# Minibinder variants against a Hyphomicrobiales response regulatory domain-containing protein

The target is a response regulatory domain-containing protein from Hyphomicrobiales.

Target sequence: MAGANGKILIVEDDALIAMLLEDMLSELSYEVAGVAAGLEEALTLADSVVFDAAILDVSLAGRSSLPVAKLLDEKGKPYIFATGYGSLPDGMEESGKHVLGKPYQLHELETALAGLRINS

Starting binder sequence: MTRLEHYRDRFERYERLLRDFLREYPDPGRIPSPAIAEEYEEIIATLDFYARMIRETEREIAAAQ

All structures and binding outcomes reported here are computational predictions, not assay results.

## Round 1

Changing binder histidine 6 to isoleucine looks, in the prediction, like a large step backward. On helix 1, His6 rests against target Asp23 and hydrogen bonds to it, whereas the variant cannot be placed reliably on the target. Isoleucine has no polar side-chain group to offer the carboxylate, a plausible cause. The starting sequence remains the working design.

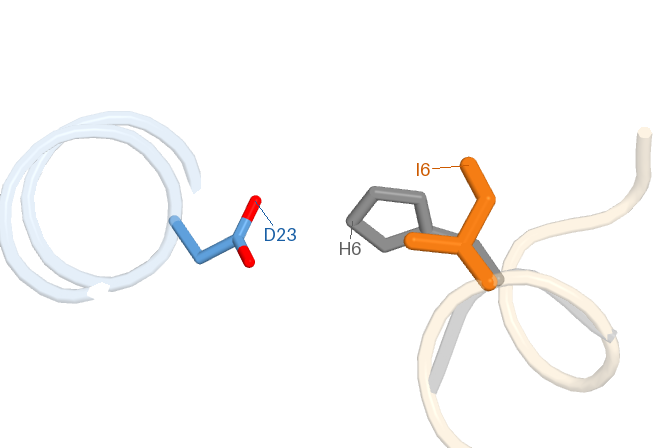
Histidine 6 (gray) to isoleucine (orange) beside target Asp23 (blue), with the variant overlaid on the earlier pose. Dashes in these pictures mark polar contacts in a single prediction; the text goes by what most predictions agree on, which may be fewer bonds.

## Round 2

Modelling tyrosine 14 to phenylalanine places the variant above the working design. This helix 1 residue gives up a hydrogen bond to the backbone of target Leu16 but still packs against that leucine, and binder Glu42 gains contact with target Lys102. A purely nonpolar ring may suit this hydrophobic spot better. Phe14 is carried forward.

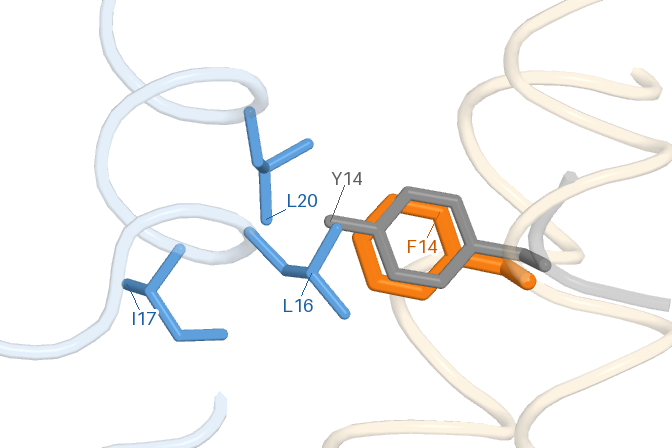
Tyrosine 14 to phenylalanine, with target Leu16, Ile17 and Leu20.

## Round 3

The variant combining arginine 13 to tryptophan and phenylalanine 14 to leucine is predicted to bind about as well as the working design. On helix 1, Trp13 keeps the arginine's contact with target Met19 and adds Leu16, against which binder Leu14 also lies. Binder Tyr50 shifts from target Leu20 to Met19, while binder Glu42 trades target Lys102 for Ile17 and nears the like-charged Asp14. Gains and losses may cancel, and neither change is kept.

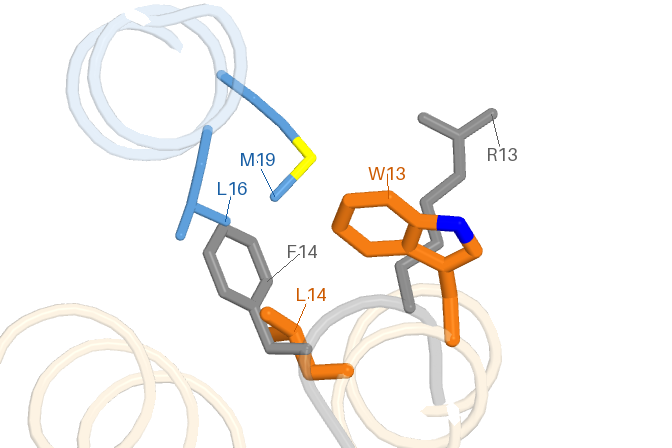
Arginine 13 to tryptophan and phenylalanine 14 to leucine, with target Leu16 and Met19.

## Round 4

Arginine 10 to glutamate seems to hurt predicted binding severely. Arg10, on helix 1, lies against target Met19 and forms a salt bridge with Asp23; the variant has no dependable pose. The charge reversal probably turns attraction to Asp23 into repulsion, and Arg10 stays.

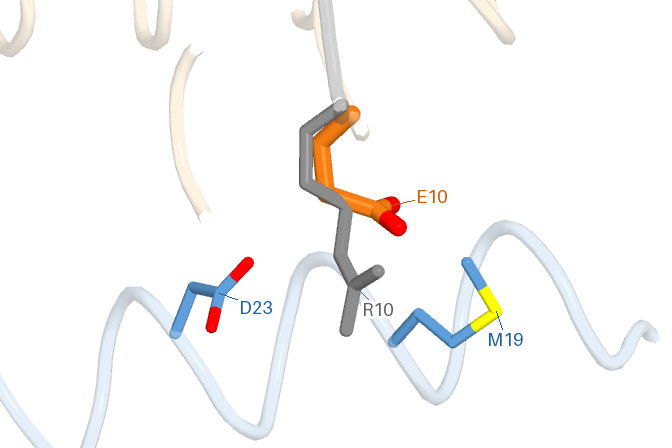
Arginine 10 to glutamate, overlaid on the earlier pose, with target Met19 and Asp23.

## Round 5

Glutamate 41 to aspartate is expected to leave binding neither tighter nor looser. The shorter acid, on helix 2, keeps contact with target Pro103 and adds a hydrogen bond to Tyr85. Such a bond may gain little over bonding to water. The working design retains Glu41.

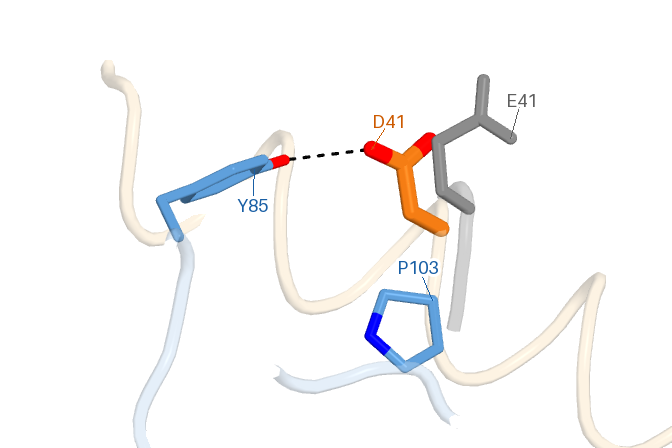
Glutamate 41 to aspartate, with target Tyr85 and Pro103.

## Round 6

According to the prediction, alanine 35 to isoleucine with tyrosine 50 to glutamate makes the binder far worse at holding the target. Both lie on helix 2, where Ala35 grazes target Tyr85 and Tyr50 packs against target Leu20 and Asp23, hydrogen bonding to the latter. The variant sits differently, and neither new residue makes lasting contact. An acid near Asp23 is a likely liability, although the two effects cannot be separated. Both changes are dropped.

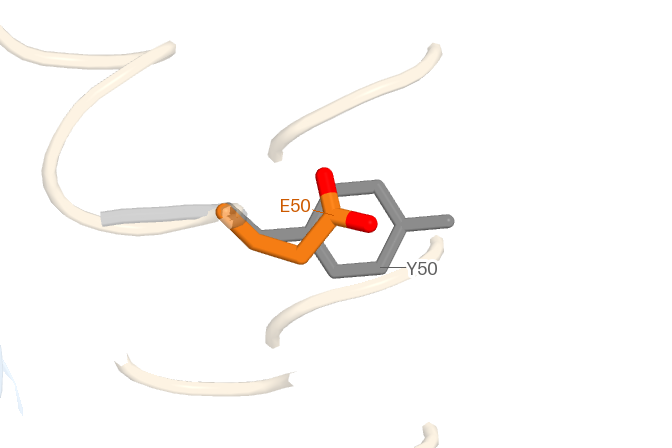
Tyrosine 50 to glutamate, with the old binder overlaid on the new pose and no target residue near enough to draw.

## Round 7

Tyrosine 50 to phenylalanine looks like a large step backward in predicted binding. Phenylalanine preserves the ring that meets target Leu20 and Asp23, yet no reliable pose emerges. Only the hydroxyl is removed, which suggests that its hydrogen bond to Asp23 matters greatly, unlike the bond given up at binder position 14. Tyr50 stays.

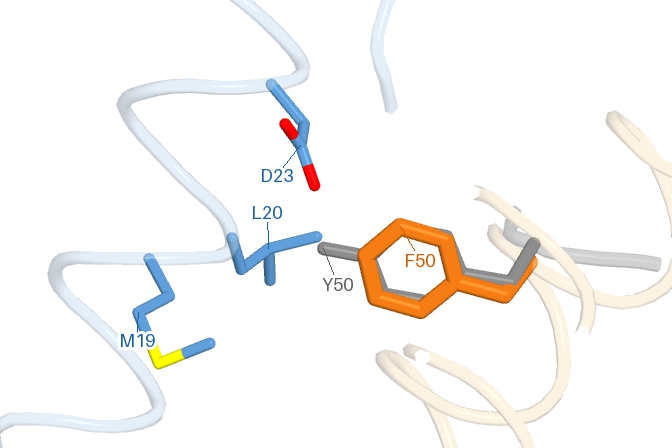
Tyrosine 50 to phenylalanine, with target Met19, Leu20 and Asp23.

## Round 8

Modelling glutamate 15 to serine places the variant level with the working design. Neither side chain at this helix 1 position consistently reaches the target, which probably explains the tolerance. Binder Glu42 loses contact with target Lys102 at no evident cost. The change is not kept.

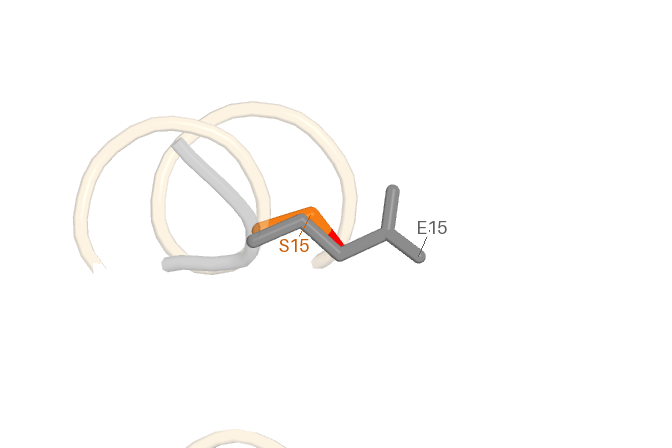
Glutamate 15 to serine, with no target residue near enough to draw.

## Round 9

The variant combining arginine 10 to histidine and glutamate 42 to arginine is a much weaker predicted binder than the working design. His10 still meets target Met19, but a hydrogen bond replaces the salt bridge to Asp23. On helix 2, Arg42 retains contact with target Pro103 while putting a positive charge beside Lys102, where glutamate had rested. Binder Arg13 gains target Leu16, and binder Ala45 loses Pro103. Either poorer charge match could be responsible, and neither change is kept.

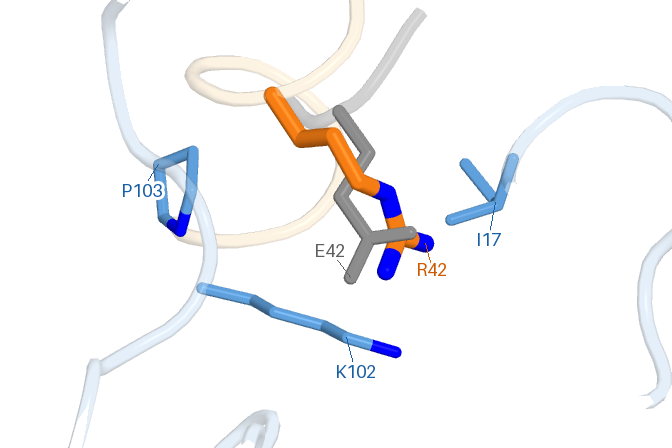
Glutamate 42 to arginine, with target Ile17, Lys102 and Pro103.

## Round 10

Arginine 10 to methionine with phenylalanine 49 to valine seems to hurt modelled binding badly. Phe49, on helix 2, covers the hydrophobic target residues Leu20, Met24 and Leu106, a patch that valine may be too small to span. Methionine, meanwhile, cannot form the salt bridge with target Asp23. The variant yields no trustworthy pose, and the loss cannot be assigned to either change alone. Both are dropped.

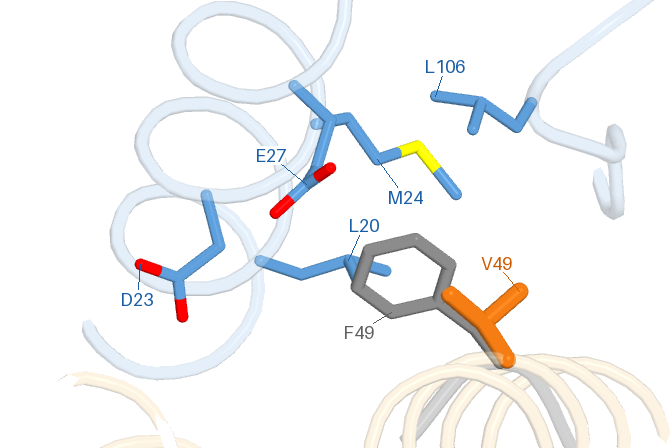
Phenylalanine 49 to valine, overlaid on the earlier pose, with target Leu20, Asp23, Met24, Glu27 and Leu106.

## Round 11

Tyrosine 50 to tryptophan is expected to make binding far looser. Whereas tyrosine fits against target Leu20 and Asp23, this variant has no well-defined placement. The larger ring probably cannot reproduce both the packing and the position of the hydrogen bond donor. Tyr50 again stays.

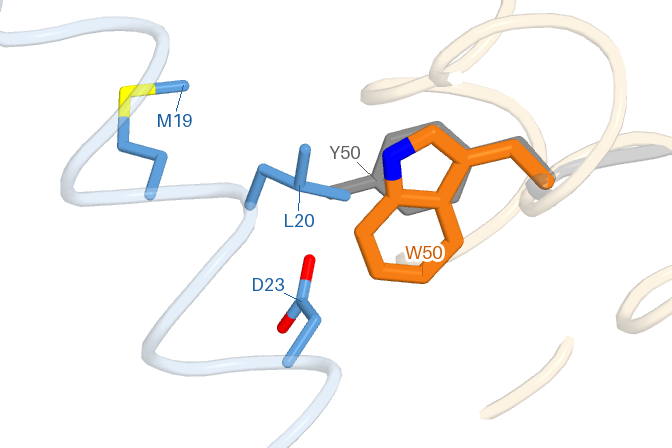
Tyrosine 50 to tryptophan, overlaid on the earlier pose, with target Met19, Leu20 and Asp23.

## Round 12

According to the prediction, histidine 6 to methionine makes the binder worse at holding the target. Met6 only brushes target Asp23, without the histidine's hydrogen bond, and binder Glu38 loses its packing against target Tyr85. The penalty is milder than with isoleucine, but both results suggest that Asp23 favors a polar partner here. His6 is retained.

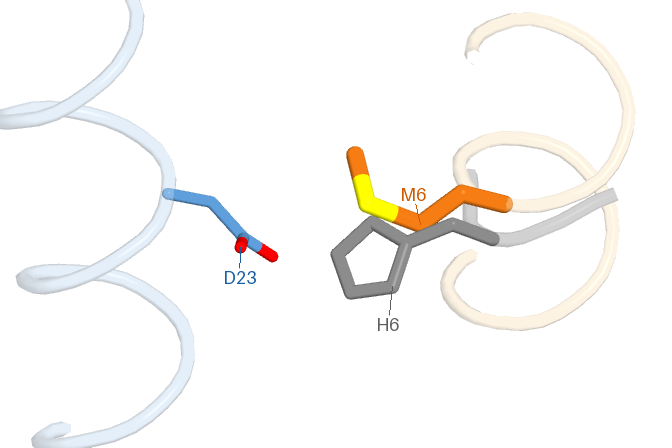
Histidine 6 to methionine, with target Asp23.

## Round 13

Methionine 53 to asparagine looks like a major setback in the prediction. Met53, on helix 2, lies against target Glu27, which the shorter asparagine scarcely reaches. Binder Arg13 also loses contact with target Met19. Reduced packing may contribute, though these modest shifts do not fully explain so large a drop. Met53 stays.

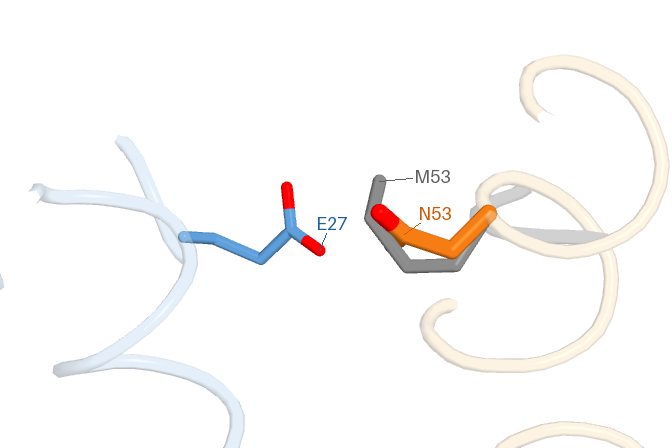
Methionine 53 to asparagine, with target Glu27.

## Round 14

Modelling glutamate 38 to leucine places the variant above the working design. Glu38, on helix 2, contacts the target loop residues Gly84 and Tyr85 and hydrogen bonds to the Tyr85 backbone. Leu38 instead settles against target Gly84 and Lys102. Leucine costs less to remove from water than a carboxylate and can pack along a lysine's hydrocarbon chain, which may outweigh the lost bond. Leu38 joins Phe14 in the working design.

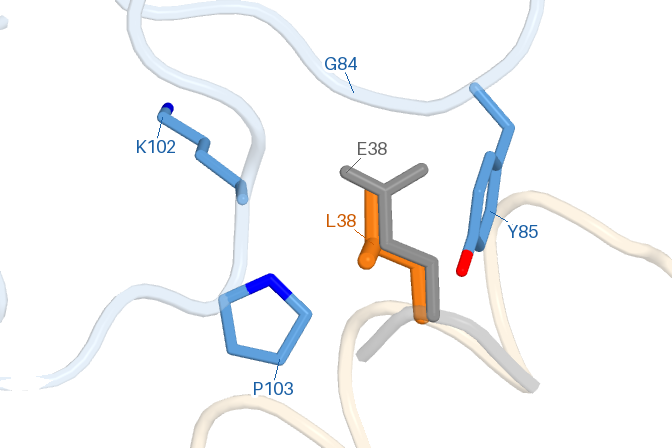
Glutamate 38 to leucine, with target Gly84, Tyr85, Lys102 and Pro103.

## Round 15

The variant combining histidine 6 to lysine and phenylalanine 49 to asparagine is a weaker predicted binder than the working design. Lys6 replaces the hydrogen bond to target Asp23 with a salt bridge. Asn49 keeps target Met24 but exchanges packing against Leu20, Asp23 and Leu106 for contact with Gln105 and hydrogen bonds to the backbone of Tyr104 and Leu106.

Among other shifts, binder Asp48 hydrogen bonds to target Gln105, binder Glu60 nears the like-charged target Glu27, and binder Leu17 and Leu38 lose target Leu16 and Lys102, respectively. The new polar bonds apparently do not repay these costs, though neither change is tested alone. Both are dropped.

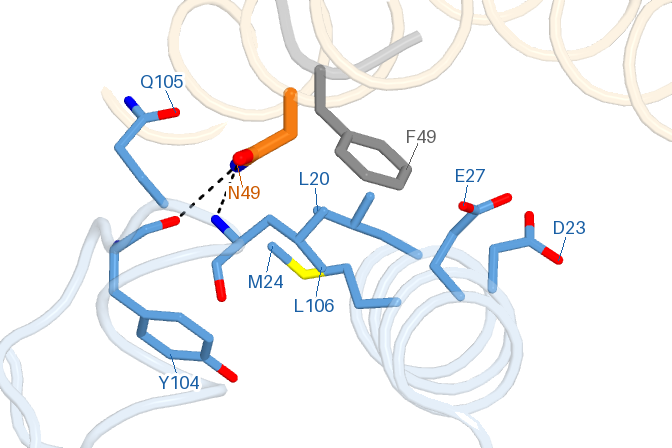
Phenylalanine 49 to asparagine, with target residues including Leu20, Met24, Tyr104, Gln105 and Leu106.

## Round 16

Arginine 13 to isoleucine with threonine 46 to alanine seems to help predicted binding. Where Arg13 leans on target Met19, Ile13 only skims Met19 and Leu16. Ala46, on helix 2, keeps the threonine's contact with target Leu20. Binder Glu42 gains target Ile17 and binder Phe49 gains target Glu27, while binder Tyr7 loses target Asp23. Smaller nonpolar side chains may let the helices seat better, but neither change can be credited alone. Both are carried forward.

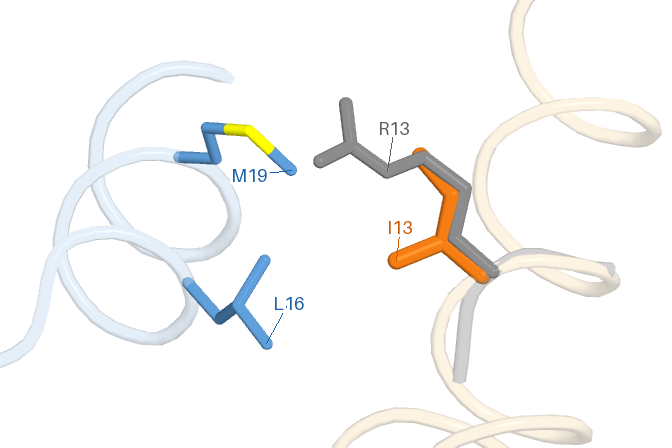
Arginine 13 to isoleucine, with target Leu16 and Met19.

## Round 17

Alanine 46 to leucine with tyrosine 50 to threonine is expected to give a far looser binder than the working design. Leu46 still meets target Leu20, but Thr50 sustains none of the tyrosine's contacts with Leu20 and Asp23. Binder Phe14, Leu38 and Glu41 also lose packing, and binder Glu42 approaches the acidic target Asp14, although binder Tyr7 regains Asp23. Losing Tyr50 could account for the result, but the bulk of Leu46 may contribute. Neither change is kept.

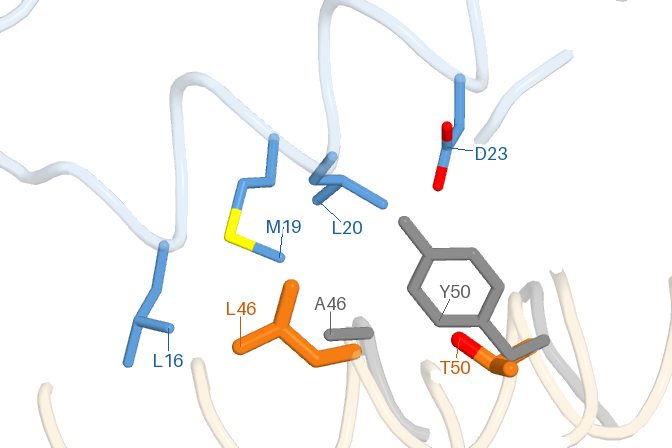
Tyrosine 50 to threonine and alanine 46 to leucine, with target Leu16, Met19, Leu20 and Asp23.

## Final design and target preferences

The best design overall is the working design from round 16, carrying Ile13, Phe14, Leu38 and Ala46. It ranks far above the start in predicted binding, and its interface is modelled with confidence.

Final binder sequence: MTRLEHYRDRFEIFERLLRDFLREYPDPGRIPSPAIALEYEEIIAALDFYARMIRETEREIAAAQ

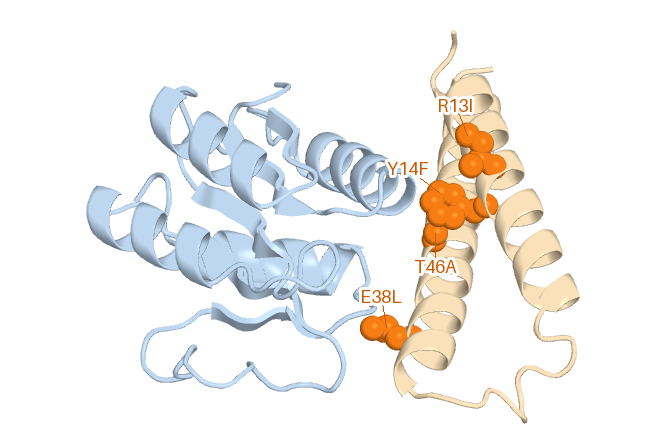
The final complex, with the target pale blue, the binder pale orange and the side chains that differ from the start as orange spheres.

The predictions favor a binder that surrounds the acidic residues of the target helix with hydrogen bond donors and positive charge. Binder His6, Arg10 and Tyr50 converge on target Asp23, while binder Arg3, Tyr7 and Met53 meet target Glu27 through a salt bridge, a hydrogen bond and packing, respectively. Every variant that replaces His6, Arg10, Tyr50 or Met53 fares worse, and even other aromatic residues cannot stand in for Tyr50.

Elsewhere, the predictions mostly favor nonpolar binder side chains: Phe49 across target Leu20, Met24 and Leu106, Phe14 and Leu17 against target Leu16, and Leu38 against target Gly84 and Lys102. Binder Ile13 and Ala46 are favored as a pair. An acid appears to suit binder position 42, which forms a salt bridge with target Lys102 in the final model.

The predictions argue against placing like charges beside target Asp23 or Lys102, removing the donors around Asp23, or shortening binder Phe49 or Met53. They also give little support to trading hydrophobic packing for extra hydrogen bonds.